Swaps at the interface between a small helical binder and PncC

The target is nicotinamide-nucleotide amidohydrolase PncC from Cloacibacillus, possibly one domain of it.

Target sequence: MTGKLDVLAAGVIKNFRDRGLSLSLAESCTGGMISAALTGIPGASDIFWGSAVTYINSAKENILGVSPSTLEKHGAVSEECAREMAEGSRRIYGADIAMSVTGIAGPGGGSDEKPVGTVWFGFSSEKGTEAFCCRFDGGRDDIRRRTTERVLSCLIEKCAAAEGRGGVLK

Starting binder sequence: HHENEHEYTEEELARELYTLLIVAVDLEELAEKAEEEGDPEAQEEFEEFLEFAEQMIDELEERRNQ

Co-folded model of the target and the binder:
Amino acid sequence: MTGKLDVLAAGVIKNFRDRGLSLSLAESCTGGMISAALTGIPGASDIFWGSAVTYINSAKENILGVSPSTLEKHGAVSEECAREMAEGSRRIYGADIAMSVTGIAGPGGGSDEKPVGTVWFGFSSEKGTEAFCCRFDGGRDDIRRRTTERVLSCLIEKCAAAEGRGGVLK
Amino acid sequence: HHENEHEYTEEELARELYTLLIVAVDLEELAEKAEEEGDPEAQEEFEEFLEFAEQMIDELEERRNQ
Repeated sequence: MTGKLDVLAAGVIKNFRDRGLSLSLAESCTGGMISAALTGIPGASDIFWGSAVTYINSAKENILGVSPSTLEKHGAVSEECAREMAEGSRRIYGADIAMSVTGIAGPGGGSDEKPVGTVWFGFSSEKGTEAFCCRFDGGRDDIRRRTTERVLSCLIEKCAAAEGRGGVLK
Repeated sequence: HHENEHEYTEEELARELYTLLIVAVDLEELAEKAEEEGDPEAQEEFEEFLEFAEQMIDELEERRNQ
């Protein structure tokens, strides 16, 4: 059944293919949903090189090279961890671009500082690494879906911004 | 389309609309390429995605005008 994720994922594949860019991912709370959305689209293998679903802290450390001190000092749901996850994915897969997600899908695990729905996103490219945070409402499935949507839309927006304003509207 | 009732800010609506407009053009091009390559299954899939994107654009434009 066609949905919003199919539309966004097709957009990612088209935009990356047009620019000759490759993508890899580092997932946690989404459990592989972002990767599944991409691989469901014809032509995904032209640009999507793979992902790591690093659900527990030791996997983030062992597979993606997230620093033990980052996890100890800032936790898994943090700007610092999201940055290192994206950098690790980009390095391991040899992709041009990598994105990461790490967040609290609930129903438990939140705090006053990091309530349920807190998700950090990492974005790594040859120019460096960026991170941003979203606060999503809703239940566990909503948070995972909105996280997936945000990654896909972010990738499309990044491509459009690199071409300048209104590139689609020529 | 039956997303949860979520109150959008004007900035969120504009961003979503901008992204969907980009992707609608992308989907037209993907469908055209699939046709040129003789892949009717992929072509049909991208045309279905385009219809869905257009429906989302219409729904968001209606919200923006309210």

Every structure and every binding effect described here was computed; none was measured.

1. With F49→P, this binder is predicted to grip the target far worse, so the starting design remains the best design so far. F49 sits on the binder's second helix, where its ring packs on the target's T2, D6, A10 and I41. P49 does little more than brush V7. The swap removes a large greasy side chain, and proline also tends to disrupt a helix; either or both could explain so large a predicted loss.

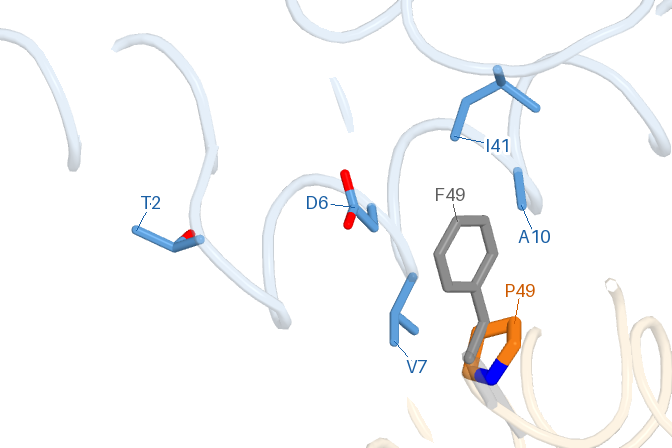
Close-up of F49→P, with the old side chain in gray, the new one in orange and the target's T2, D6, V7, A10 and I41 in blue. The close-ups each come from a single predicted structure, whose polar contacts are dashed; the discussion ignores those that don't recur across predictions.

2. A42→T was evaluated for its effect on binding to the target, and the predicted call is favorable. The swap is carried forward. Position 42 is on the binder's second helix, facing the target's loop residue P42, which happens to share its number. Alanine packs on that proline, and so does threonine. The contacts therefore don't account for the gain, though threonine's slightly larger side chain may suit the spot better.

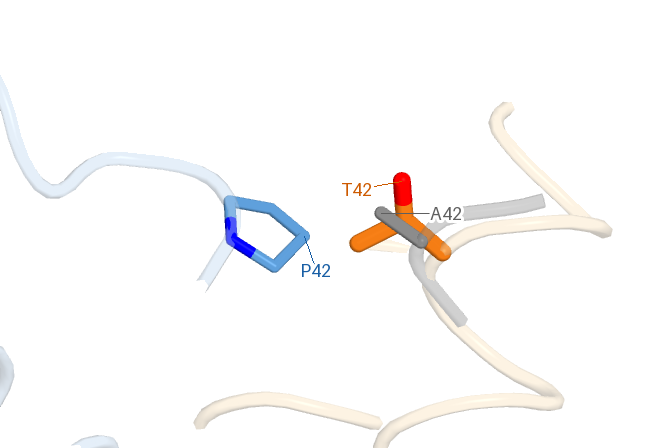
Close-up of A42→T on the binder, with the target's P42.

3. According to the prediction, the T19→I + K33→E variant binds the target better than the best design so far, and both swaps are kept. Both positions are on the binder's first helix. T19 packs on the target's S153 and I156 and hydrogen-bonds to E157; I19 keeps the packing and gives up the hydrogen bond. K33 has no steady contact, while E33 forms a salt bridge with the target's R17. Greasier packing at 19 and opposite charges at 33 could each help, but the two swaps came together, so neither can be given the credit.

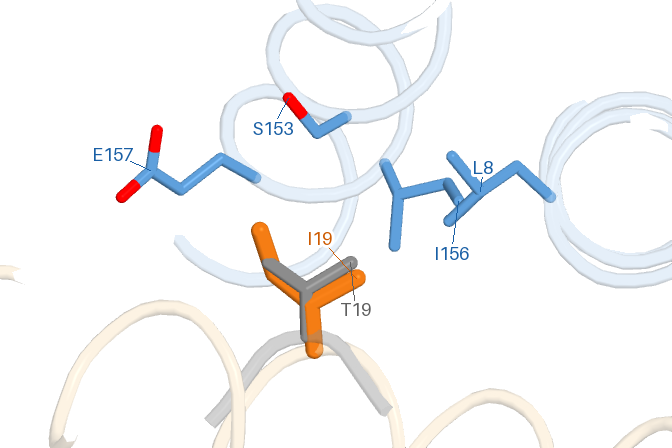
Close-up of T19→I on the binder, with the target's L8, S153, I156 and E157.

4. Against the best design so far, N4→D is predicted to leave the binder essentially unchanged in strength, and it is not adopted. N4 lies in the loop ahead of the first helix and has no steady contact with the target. D4 only grazes the target's R146, although the binder's H6 now packs on that arginine. An acid near an arginine is a sensible pairing, but a contact this slight probably adds little.

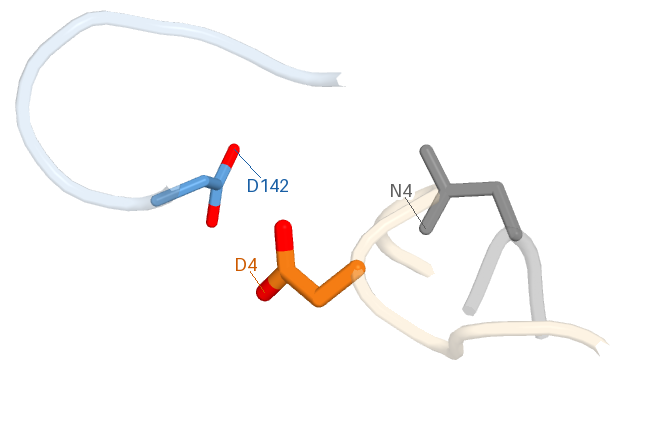
Close-up of N4→D, with the old binder laid onto the new pose and the target's D142 drawn.

5. With E45→F, this binder is predicted to grip the target worse, so E45 stays. The residue is on the second helix, where glutamate packs on the target's P42. Phenylalanine packs on the same proline, so the local contact survives. Elsewhere, the binder's F52 no longer packs on the target's K4. That lost contact may contribute, but the contacts don't fully explain why the larger, greasier side chain does worse.

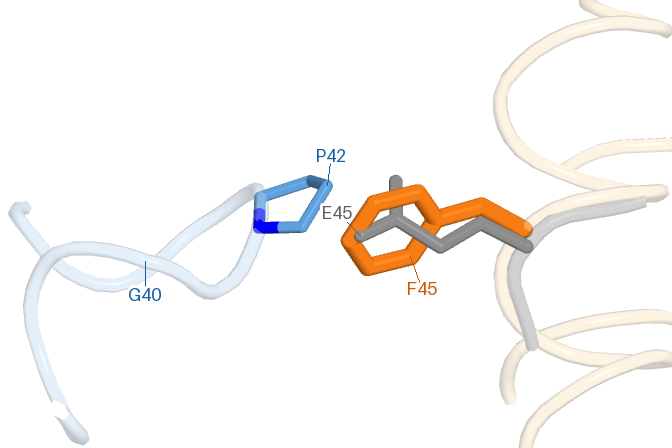
Close-up of E45→F on the binder, with the target's G40 and P42.

6. F52→E was evaluated for its effect on binding to the target, and the predicted call is neutral; the best design so far is unchanged. F52, on the second helix, packs on the target's T2, G3, K4 and V7. E52 loses all of that packing and sits close to D6, which carries the same negative charge. The neighboring F49 also lets go of T2. On contacts alone a loss would be expected, and they don't show what makes up for it.

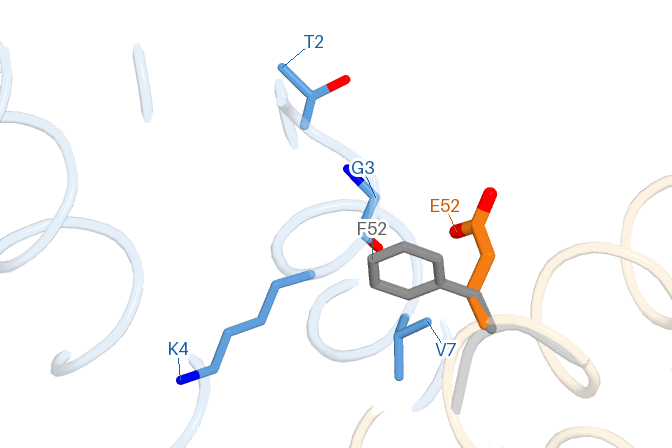
Close-up of F52→E on the binder, with the target's T2, G3, K4 and V7.

7. According to the prediction, the N4→D + E45→F variant binds the target worse than the best design so far, and neither swap is kept. In this mutant D4, in the leading loop, touches nothing on the target steadily, just like N4 before it. On the second helix, F45 packs on the target's P42 as E45 does, but the binder's T42 loses its own packing on that proline. Since N4→D alone was predicted neutral and E45→F alone unfavorable, the phenylalanine is the likelier source of the loss.

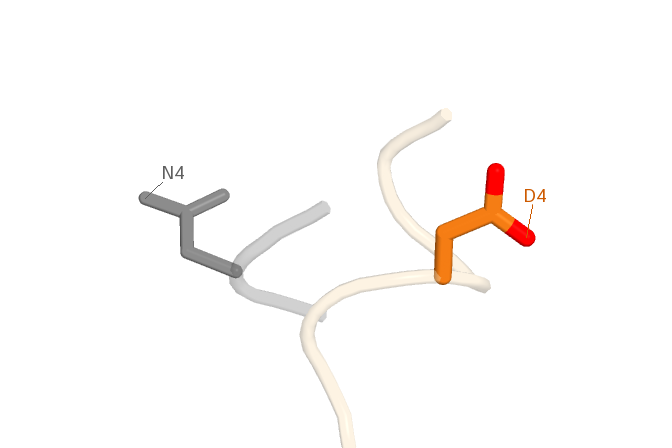
Close-up of N4→D in the double mutant, with the old binder laid onto the new pose and no target residue close enough to be drawn.

8. Against the best design so far, F52→I is predicted to leave the binder about as good as before, and F52 is retained. Isoleucine, smaller than phenylalanine but still greasy, keeps the packing on the target's G3 and V7 and gives up T2 and K4. F49 again loses its contact with T2. The retained greasy contact may be enough here, but F52→E was also predicted neutral without it, so this position seems tolerant in general.

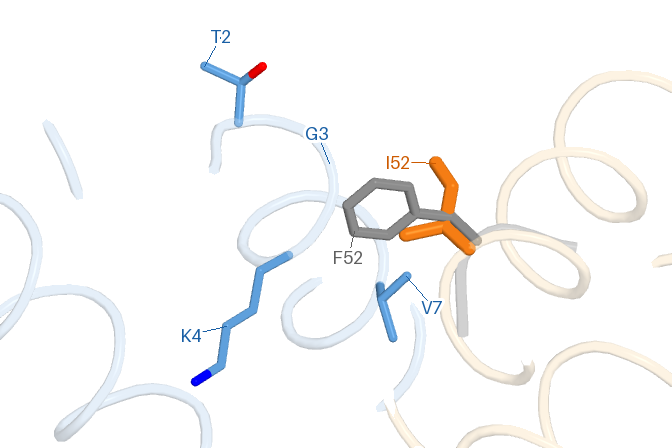
Close-up of F52→I on the binder, with the target's T2, G3, K4 and V7.

9. With A53→V, this binder is predicted to grip the target about the same, and the swap is not carried forward. A53 is on the second helix and packs on the target's V7, as does V53. Around it, contacts are traded: the binder's L27 and F49 now pack on V7 and I22 packs on I156, while M56 leaves V7 and V23 leaves G11. The extra greasy bulk seems to redistribute the packing, with gains and losses that may roughly cancel.

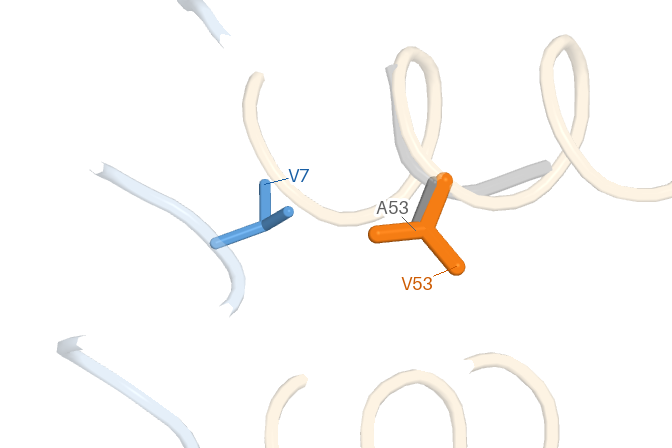
Close-up of A53→V on the binder, with the target's V7.

10. E45→F + F49→A was evaluated for its effect on binding to the target, and the predicted call is neutral, leaving the best design so far in place. Both positions are on the second helix. F45 now packs on the target's D6, I41 and P42, whereas E45 reaches only P42. A49 barely meets T2 and V7, where F49 packs on T2, D6, A10 and I41. The binder's F46 gains A10, while Y18 loses A160 and F52 loses T2. One aromatic ring may be partly standing in for the other, since F45 takes over two of F49's contacts.

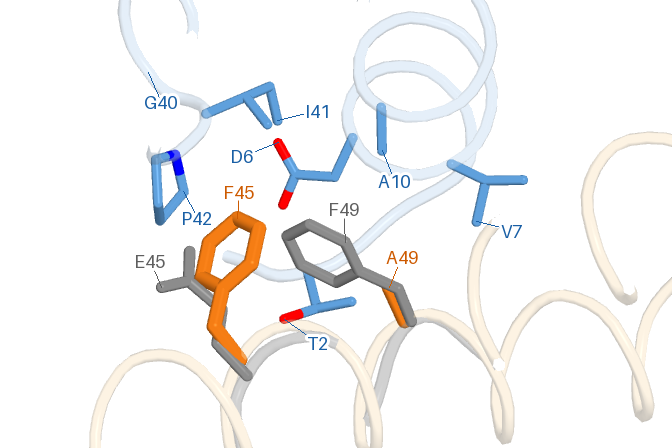
Close-up of E45→F + F49→A on the binder, with the target's T2, D6, V7, A10, G40, I41 and P42.

11. According to the prediction, the E33→I variant binds the target no differently from the best design so far, which keeps its glutamate. On the first helix, E33 forms a salt bridge with the target's R17; I33 merely skims K14 and R17. Losing an opposite-charge pair might be expected to hurt, but this one is probably worth little, perhaps because it is exposed to water.

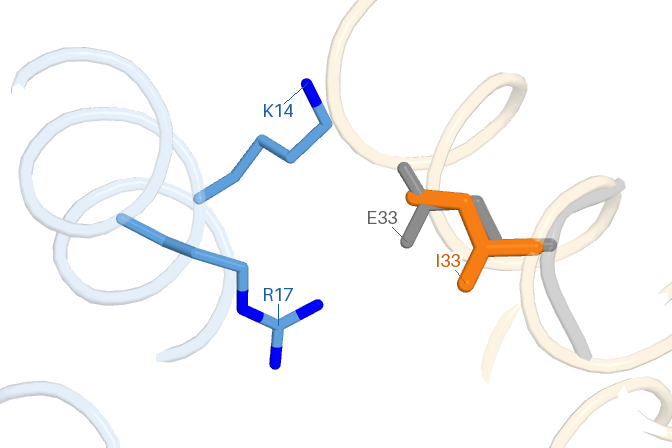
Close-up of E33→I on the binder, with the target's K14 and R17.

12. Against the best design so far, L30→A + T42→F is predicted to leave a poorer binder, and both swaps are dropped. A30, on the first helix, still packs on the target's K14, and F42, on the second, still packs on P42. Nearby, the binder's E33 shifts its salt bridge from R17 to K14, I22 gains I156 and L27 gains A10, while Y18 loses A160 and F52 loses K4. Alanine offers less greasy surface than leucine, which may matter, but the pair doesn't show which swap does the harm.

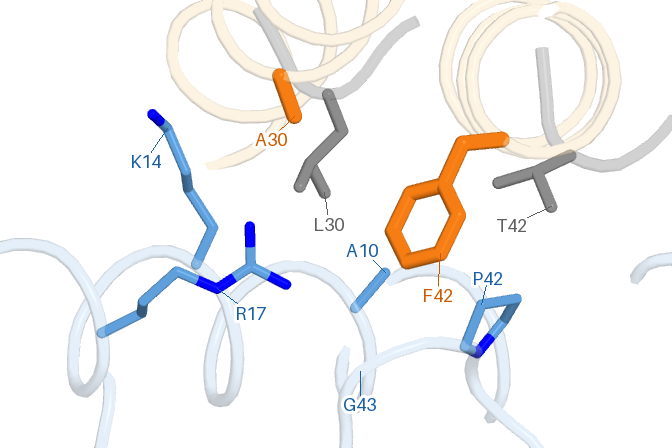
Close-up of L30→A + T42→F on the binder, with the target's A10, K14, R17, P42 and G43.

13. With R15→M, this binder is predicted to grip the target about the same, and R15 stays. This first-helix arginine packs on the target's E157 and forms a salt bridge with it, but also lies close to R150, which has the same charge. M15 keeps only the packing on E157, while the binder's H6 gains packing on R146. Removing the charge gives up an attraction and a repulsion together, which may be why little changes.

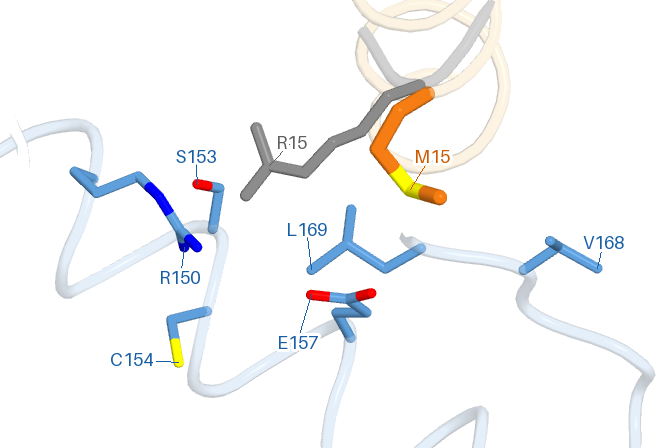
Close-up of R15→M on the binder, with the target's R150, S153, C154, E157, V168 and L169.

14. E16→Q was evaluated for its effect on binding to the target, and the predicted call is neutral; the swap is not adopted. E16, on the first helix, forms a salt bridge with the target's K4. Glutamine has no charge but still hydrogen-bonds to the same lysine. Keeping a polar partner for K4 may be sufficient here.

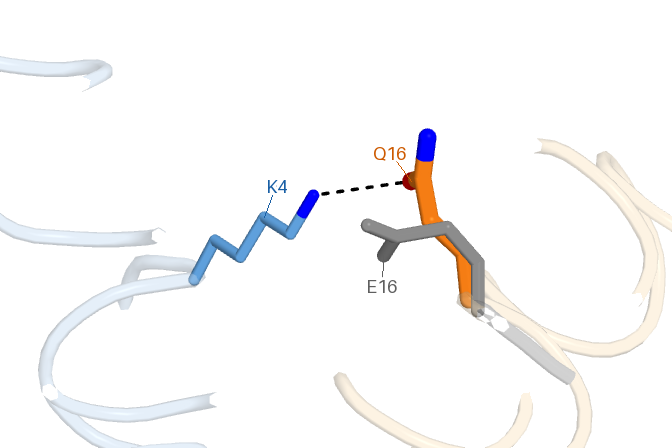
Close-up of E16→Q on the binder, with the target's K4.

15. According to the prediction, the L30→E variant binds the target worse than the best design so far, so L30 is kept. On the first helix, leucine packs on the target's K14. E30 also packs there and adds salt bridges with K14 and R17, while the neighboring E33 moves its own from R17 to K14. The new charge pairs evidently don't compensate in the model, perhaps because this spot favors a greasy side chain over a charged one.

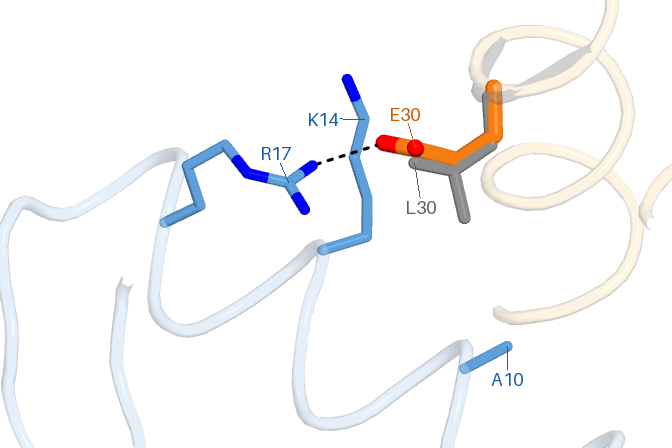
Close-up of L30→E on the binder, with the target's A10, K14 and R17.

16. Against the best design so far, E16→D + Y18→F is predicted to leave an equally good binder, and neither swap is taken up. Both are on the first helix. D16 keeps the salt bridge with the target's K4, and F18 keeps the packing on A160. The first swap preserves the charge and the second preserves the aromatic ring, losing only a hydroxyl, so a small effect is unsurprising.

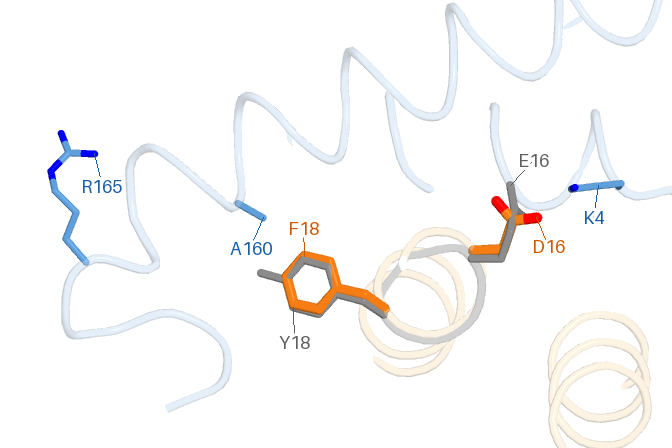
Close-up of E16→D + Y18→F on the binder, with the target's K4, A160 and R165.

17. With I22→K + D26→F, this binder is predicted to grip the target about the same, and the best design so far stands. On the first helix, I22 only lightly touches the target's N15, I156 and A160; K22 comes close to R19, which is also positive. D26 packs on K14, hydrogen-bonds to N15 and sits near the like-charged D18, while F26 packs on G11, K14 and N15. The binder's E33 gains a salt bridge with K14, and Y18 loses A160. Broader packing by F26 may offset the other losses, but the pair can't be separated.

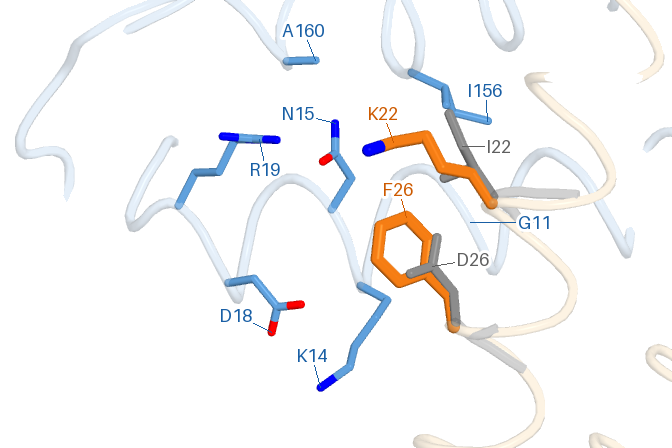
Close-up of I22→K + D26→F on the binder, with the target's G11, K14, N15, D18, R19, I156 and A160.

The overall best is the mutant from the third trial, which carries T19→I, K33→E and A42→T and is predicted to bind better than the starting design.

Final binder sequence: HHENEHEYTEEELARELYILLIVAVDLEELAEEAEEEGDPETQEEFEEFLEFAEQMIDELEERRNQ

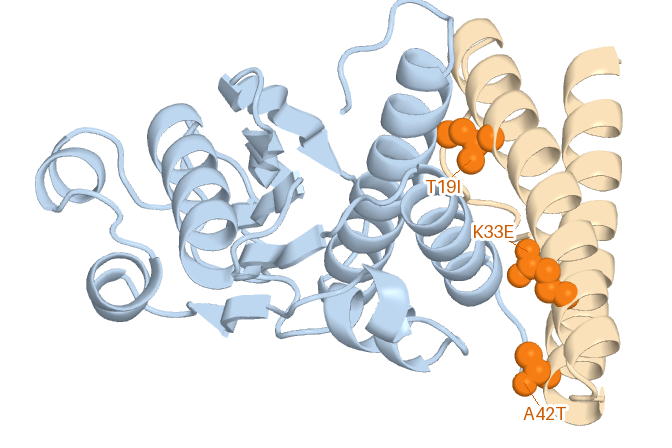
The whole final complex, with the target in pale blue, the binder in pale orange and the side chains that differ from the start as orange spheres.

The predictions favor a binder that lays two helices against this target, with a greasy core and polar residues around it. On the second helix, position 49 should not be proline; a large aromatic packs well there, though alanine was tolerated when F45 came with it. Position 45 does better as glutamate than as phenylalanine while F49 is present. Threonine is favored over alanine at 42, and phenylalanine there remains doubtful because it was tried only alongside L30→A. Positions 52 and 53 look forgiving.

On the first helix, position 30 wants leucine: glutamate is predicted to weaken binding despite new salt bridges, and alanine did poorly in a pair. Isoleucine at 19 and glutamate at 33 are favored together, though isoleucine at 33 does as well as glutamate once I19 is in place. Position 16 needs only a polar or acidic partner for the target's K4, and position 15 need not be charged. The main things to avoid are a helix-breaking residue at 49 and a charge at 30, and a new salt bridge should not be assumed to repay lost greasy surface.